# Tuning a nanobody against a SnoaL-like domain-containing protein

The target is a bacterial SnoaL-like domain-containing protein: MLDAEKRALIERYVRAYNDFNVDAMLATLAPDIRFENYAGEQLTVDSDGIDAFRRLAEQAAAHFRQREQRLLSVSIGPKAALTRVAYRGVLAGPSGDYRSGTVIELEGTTEFTFASGLIAKIVDCS

The starting nanobody, numbered sequentially along its chain, is: QVQLQESGGGLVQAGGSLRLSCAASGRTFDINLVGWFRQAPGKEREFVAAILWNSGRTKYVDSVKGRFTISRDNSKNTVYLEMNSLKPEDTAVYYCGAVTIFGLGPSVKPVYNYWGQGTQVTVSS

Predicted structure:
Amino acid sequence: MLDAEKRALIERYVRAYNDFNVDAMLATLAPDIRFENYAGEQLTVDSDGIDAFRRLAEQAAAHFRQREQRLLSVSIGPKAALTRVAYRGVLAGPSGDYRSGTVIELEGTTEFTFASGLIAKIVDCS
Amino acid sequence: QVQLQESGGGLVQAGGSLRLSCAASGRTFDINLVGWFRQAPGKEREFVAAILWNSGRTKYVDSVKGRFTISRDNSKNTVYLEMNSLKPEDTAVYYCGAVTIFGLGPSVKPVYNYWGQGTQVTVSS
Repeated sequence: MLDAEKRALIERYVRAYNDFNVDAMLATLAPDIRFENYAGEQLTVDSDGIDAFRRLAEQAAAHFRQREQRLLSVSIGPKAALTRVAYRGVLAGPSGDYRSGTVIELEGTTEFTFASGLIAKIVDCS
Repeated sequence: QVQLQESGGGLVQAGGSLRLSCAASGRTFDINLVGWFRQAPGKEREFVAAILWNSGRTKYVDSVKGRFTISRDNSKNTVYLEMNSLKPEDTAVYYCGAVTIFGLGPSVKPVYNYWGQGTQVTVSS
């Protein structure tokens, strides 16, 4: 894939995320998509395959009344891209110790791996 | 909302075994990770073991490897901690915690946002 094509896929995925459009998110992903989330060094979420990712994406969308990932930087390599992301979300309801309407803001990184013209792995770190 | 209830604690002699249960109820489809933590008097809560809800991948603190086993039964929405070869230093209140999805992308730290009330484990010498 060309660097411009990798960038375009990432931008489509992030735009779909921000639009709460799960189908459009999935359209950027390989059928065998791998997802991992790390809080520091601790793996906290993973999924394997497009069906598990869809379930994860639908659950995540339901937890927020507002959400946004803003790309702060994008660094494209031969097999992967590394992004810095500003995240903001507003909870749709209570979740554990968090109240409805709690604003969550943080910065982190996302690594995207590509295969067959699609995103094949997503690793979120914060 | 997710509710967590621990059970299975008690008094046991050194070298003995206990099996802790963490029963989850409510919106259990939101759970991604369940962890066991423990807190001895005068100490901070420390990580013991975790299991990823969907994949079943596990992680343990070094001091319990080979002695403790975390497992799950998704049909019962329950996570277990089998504790063997117990030592007096394992004496603590044991808590289960759960990580639920806040969103895809970078998430809030610490990510455990639901906790049980705890179950006492006492290992006598």

All structures and binding outcomes here are computed, and none has been tested experimentally.

## L to F at position 33, P to V at position 106

Do these substitutions improve predicted affinity? No, it drops. In the starting design, L33 in CDR1 rests against target T44, and P106 in CDR3 against target L106 and G108. The variant cannot be placed reliably, so either change could be responsible.

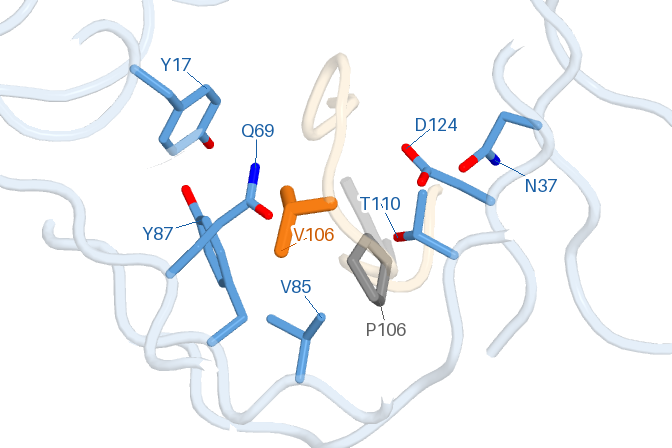
P to V at position 106 near target Q69, Y87 and D124, with the old side chain gray, the new one orange and target residues blue. Each close-up shows one of several predicted models, with close polar atoms joined by dashes; the description keeps to bonds found in a majority of the models.

## N to V at position 32, L to F at position 104

Is modelled binding better or worse? Neither; it looks neutral. V32 in CDR1 keeps asparagine's contact with target V45. In CDR3, L104 occupies a hydrophobic pocket formed by target Y17, F35, F53, L56 and A57. The larger phenylalanine also reaches M25 and A60 but loses a backbone hydrogen bond to Q69, perhaps an even trade. The starting design remains the current lead.

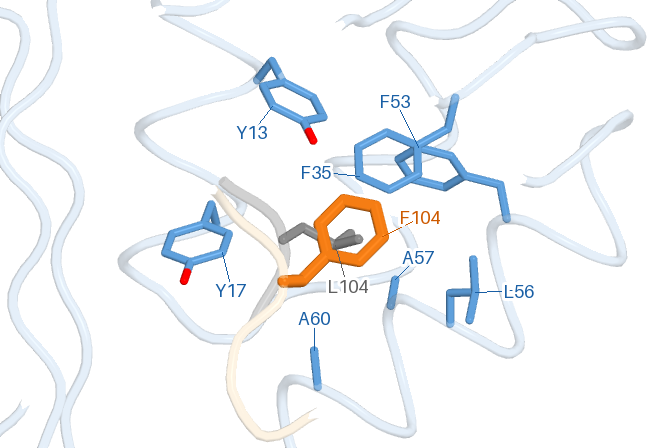
L to F at position 104 among target Y17, F35, F53 and L56.

## N to D at position 32, F to L at position 102

Does this pair hurt predicted binding? Yes, it suffers. Aspartate puts a charge where N32 meets the nonpolar target V45. Leucine replaces a CDR3 ring that touches target F64, L91, Y98 and I104. No dependable complex emerges to show which change matters.

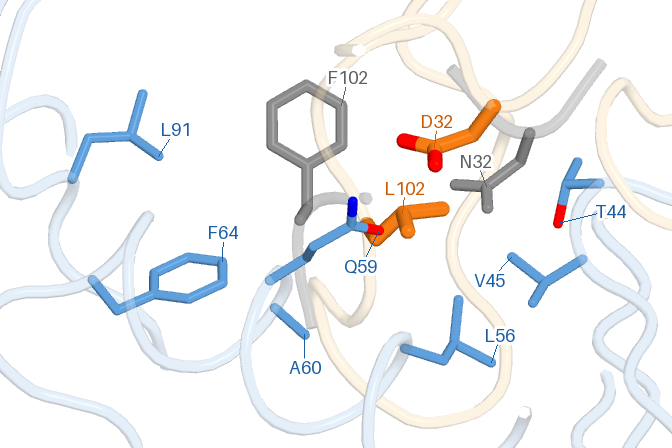
F to L at position 102 and N to D at position 32, with target V45, F64 and L91.

## D to S at position 30, P to L at position 110

Is affinity expected to rise? No, it falls. D30 in CDR1 only grazes target Q59 and H63, as P110 in CDR3 does target Y98. Such light contacts do not explain the loss, and the variant's placement is uncertain. Removing proline might loosen the loop.

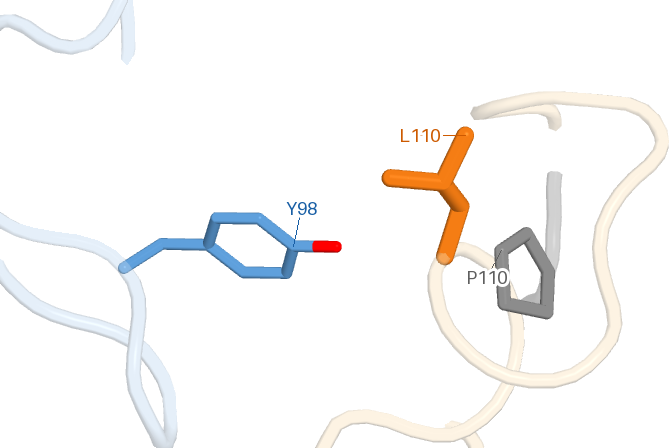
P to L at position 110 beside target Y98.

## T to S at position 100, Y to D at position 114

Which way does predicted binding move? It worsens. In CDR3, T100 just brushes target S95, while Y114 lies against the S95–G96 loop and hydrogen bonds to G96's backbone. Aspartate could hardly replace that broad ring surface, though this is a guess for a double change with no trustworthy model.

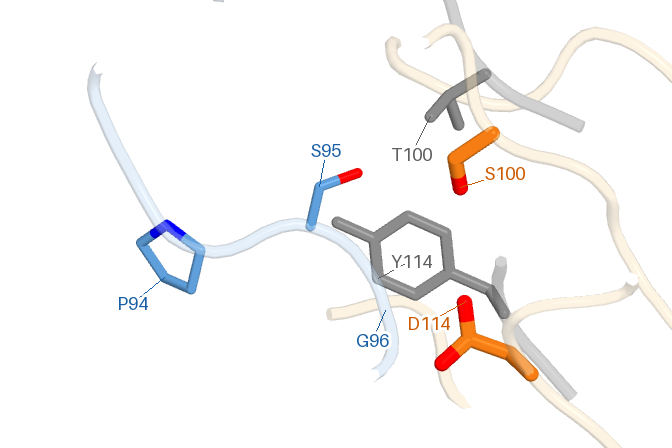
Y to D at position 114 and T to S at position 100, by target P94, S95 and G96.

## L to F at position 104, P to V at position 110

Is there a computed cost to binding? No, it is essentially neutral. This time F104 gives up leucine's pocket contacts and only skims target Y17 and Y87, while V110 loses proline's faint touch on target Y98. Binder L33 picks up target Q42 and binder F102 reaches target F35, which may compensate. The current lead stands.

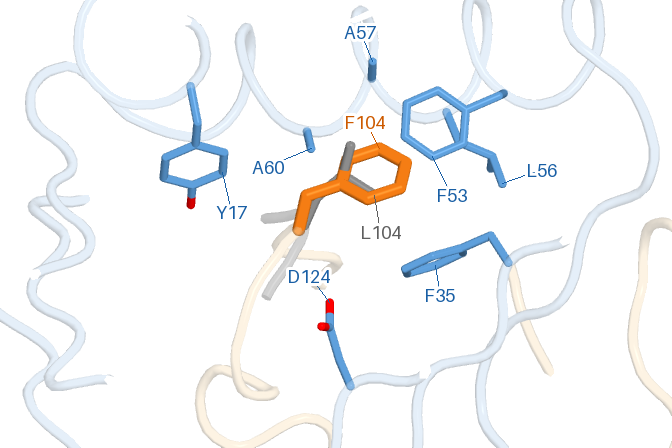
L to F at position 104 with target Y17, F35, F53 and D124.

## N to T at position 54, G to S at position 103

Does predicted affinity improve here? No, it holds steady. In CDR2, threonine drops N54's marginal contact with target D46 and R55. In CDR3, G103 hardly meets target A60, whereas serine touches target F64 and Y87 and hydrogen bonds through its backbone to Y17. Binder L104 loses its own bond to Y17, so that gain looks like a handover. Neither substitution is kept.

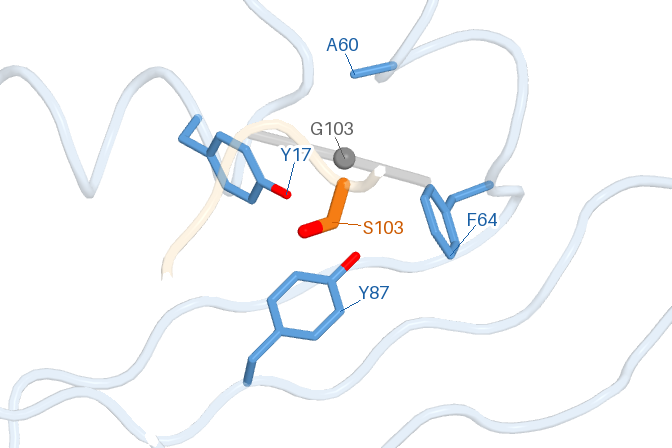
G to S at position 103 among target Y17, A60, F64 and Y87.

## R to W at position 57, F to Y at position 102

Do these improve or worsen modelled binding? They worsen it. R57 in CDR2 sits near the like-charged target R34 but forms salt bridges with target E36 and D46, which tryptophan cannot make. Tyrosine adds a hydroxyl to F102's largely hydrophobic surroundings. Either could be costly, and the docking is too uncertain to choose.

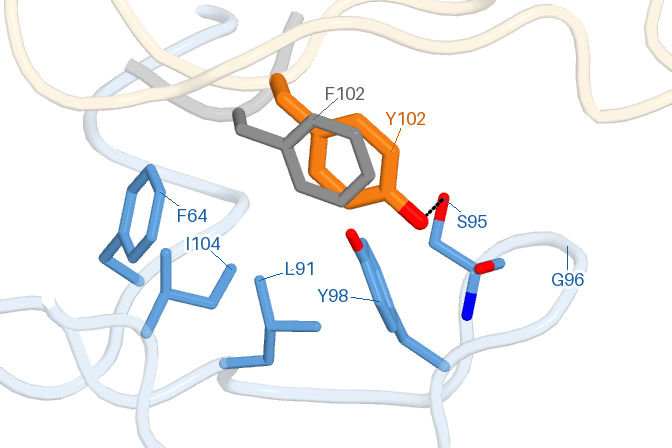
F to Y at position 102 near target F64, L91, Y98 and I104.

## L to K at position 52, I to Y at position 101

Would this pair harm predicted binding? Yes, severely. L52 in CDR2 lies along the target strand at L43, T44 and D46, while I101 in CDR3 has only a glancing contact with target H63. Burying lysine's charge or fitting tyrosine's bulk may be the trouble, but there is no reliable structure to check.

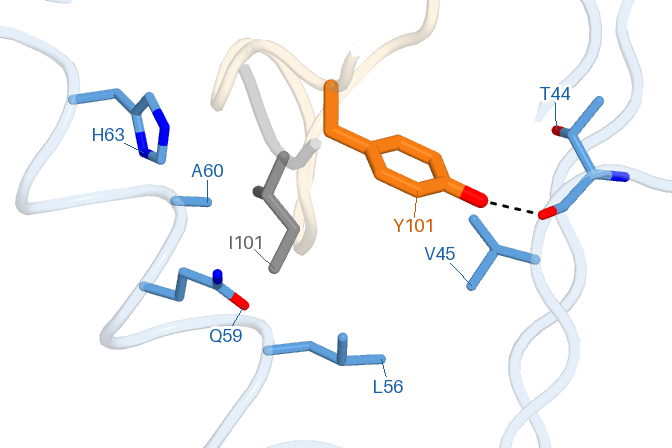
I to Y at position 101 with target L56, Q59, A60 and H63.

## D to Y at position 30, L to Y at position 104

Do two tyrosines raise expected affinity? No, it stays level. Y30 settles against target Q59 and H63, which aspartate only grazes. Y104 abandons leucine's pocket contacts and just reaches target Q69 and D124. Binder G105 loses its hydrogen bond to target D124, while binder T100 gains bonds to target H63 and S95. These shifts may cancel, and the starting design is still the current lead.

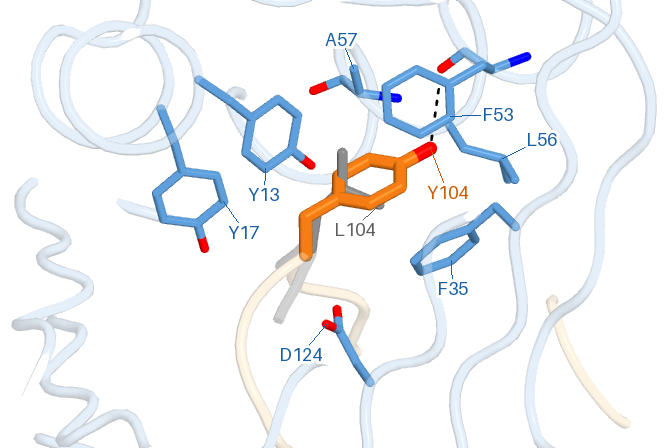
L to Y at position 104 with target Y17, F35, F53 and D124.

## V to S at position 111, N to D at position 113

What do these CDR3 substitutions do to predicted binding? They improve it, and the variant becomes the current lead. The contacts do not readily explain why. Serine loses V111's contacts with target A39 and T44. N113 hydrogen bonds to target S95 and D97 and touches Y98, whereas aspartate only brushes S95 and G96. Elsewhere, binder L33 gains target Q42 and binder R57 escapes the repulsion of target R34, so a small repositioning may help.

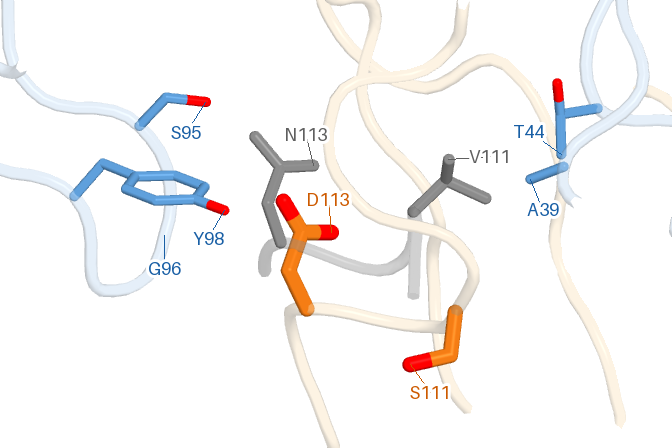
N to D at position 113 and V to S at position 111, with target A39, T44, S95 and Y98.

## P to R at position 106, V to E at position 108

Do two new charges in CDR3 hurt modelled binding? No, they help, and both are carried forward. In the current lead, P106 touches target Y87, L106 and S126. Arginine keeps the first two contacts, forms a salt bridge with target D124, and hydrogen bonds to Q69, T110, S126 and the backbones of T109 and C125. Its long, positively charged side chain seems well matched to this polar patch.

V108 touches target I104 and L106; glutamate retains L106 and adds a backbone-to-backbone hydrogen bond with target G40. The arginine network is the likelier source of the gain, though neither substitution is tested alone.

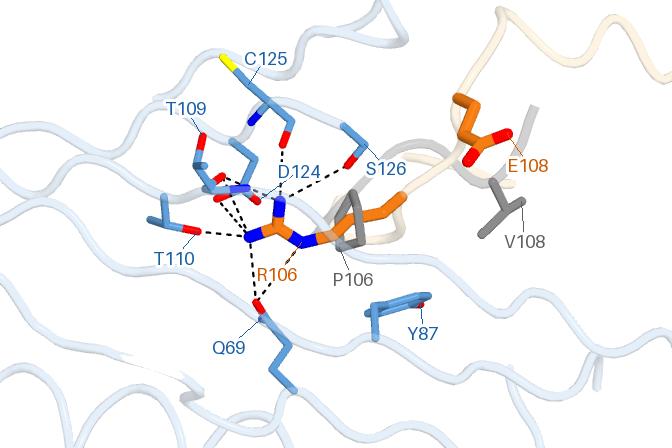
P to R at position 106 and V to E at position 108, with target Q69, Y87, T110, D124 and S126.

## D to L at position 30, K to F at position 109

Does predicted affinity benefit? No, it declines. Leucine trades D30's backbone hydrogen bond to target Q59 for a contact with H63. In CDR3, K109 lightly touches target A39, and phenylalanine finds no lasting partner. Binder L104 also loses target Y17, F35 and F53, suggesting that the loop shifts. The current lead is unchanged.

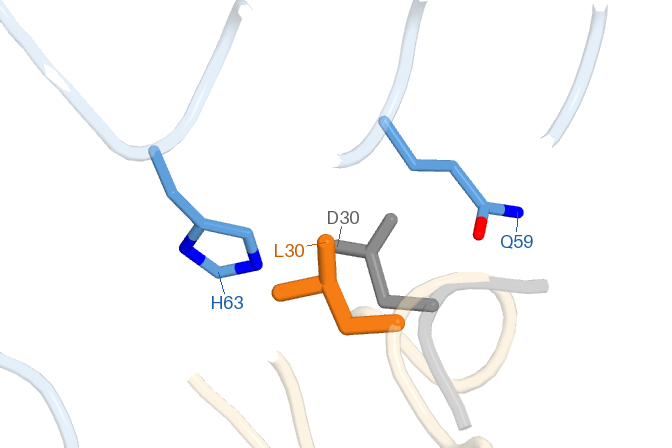
D to L at position 30 beside target Q59 and H63.

## D to Q at position 30, F to L at position 102

Is computed binding stronger or weaker? Stronger, making this variant the current lead. Glutamine loses D30's backbone bond to target Q59 and only skims that residue. Position 102 switches from target I104 to F64, and binder L33 regains target Q42. These modest changes do not clearly explain the gain. The same leucine fares worse alongside D32 in the starting design, so its effect may depend on context, or its partners may decide both outcomes.

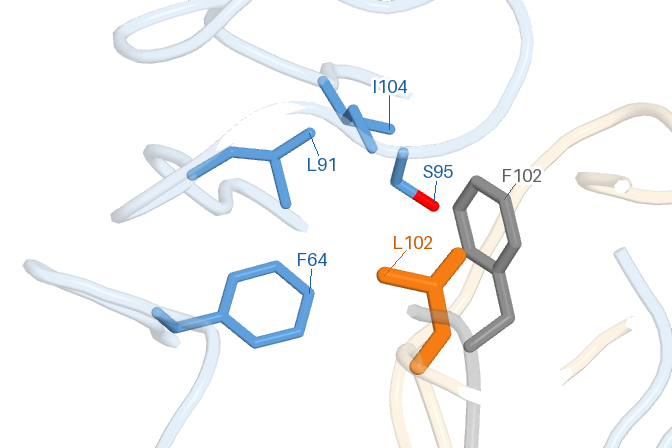
F to L at position 102 near target F64, L91 and I104.

## L to S at position 104, E to I at position 108

Does this pair damage predicted binding? Yes, badly, and it is set aside. L104 contacts target F35, F53, L56, A57 and A60, while small, polar serine keeps only F35. Isoleucine exchanges E108's bond to target G40 and contact with L106 for a contact with target I104. Lost hydrophobic bulk is a plausible cause, but aromatic variants at 104 give up pocket contacts without penalty, so position 108 may share the blame.

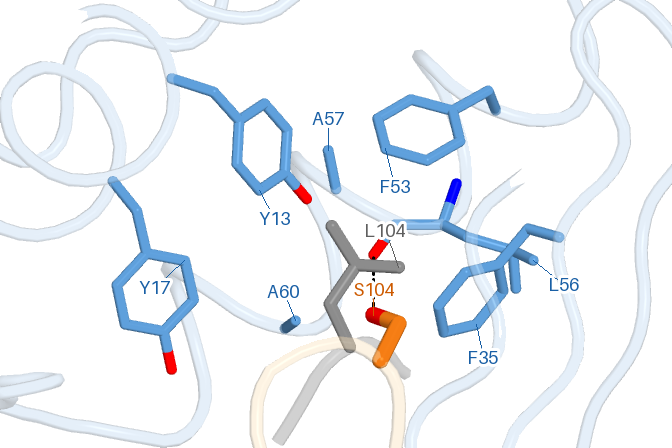
L to S at position 104 among target F35, F53, L56, A57 and A60.

## What this target wants from a binder

The best design carries Q30, L102, R106, E108, S111 and D113. It has a confidently modelled interface and is predicted to bind far better than the start.

Its sequence is: QVQLQESGGGLVQAGGSLRLSCAASGRTFQINLVGWFRQAPGKEREFVAAILWNSGRTKYVDSVKGRFTISRDNSKNTVYLEMNSLKPEDTAVYYCGAVTILGLGRSEKPSYDYWGQGTQVTVSS

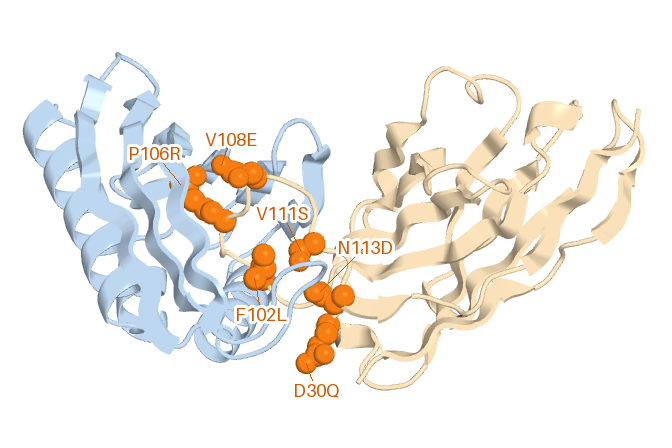
The final complex, with the target pale blue, the binder pale orange and the substituted side chains as orange spheres.

The predictions favor a CDR3 that combines hydrophobic and polar anchors. Binder position 104 suits a sizeable hydrophobic residue facing target F35, F53 and L56: leucine works, and aromatic rings are tolerated. Leucine at 102 meets target F64, and arginine at 106 engages target D124 and its polar neighbors. E108 holds target G40 through its backbone. In the final model, the small polar S111 and D113 hydrogen bond to target S95 and G96, and K109 forms a salt bridge with target D97.

Outside CDR3, the models favor keeping the nonpolar L33 and L52 against the target strand around T44, with S55 hydrogen bonding to target D46 and R57 bridging target E36 and D46.

Since every variant changes two residues, the warnings are tentative. The predictions argue most strongly against lysine at 52 with tyrosine at 101, and serine at 104 with isoleucine at 108. Variants that replace binder R57, K109 or Y114 also fare worse, and added bulk or extra contacts alone do not promise better predicted binding.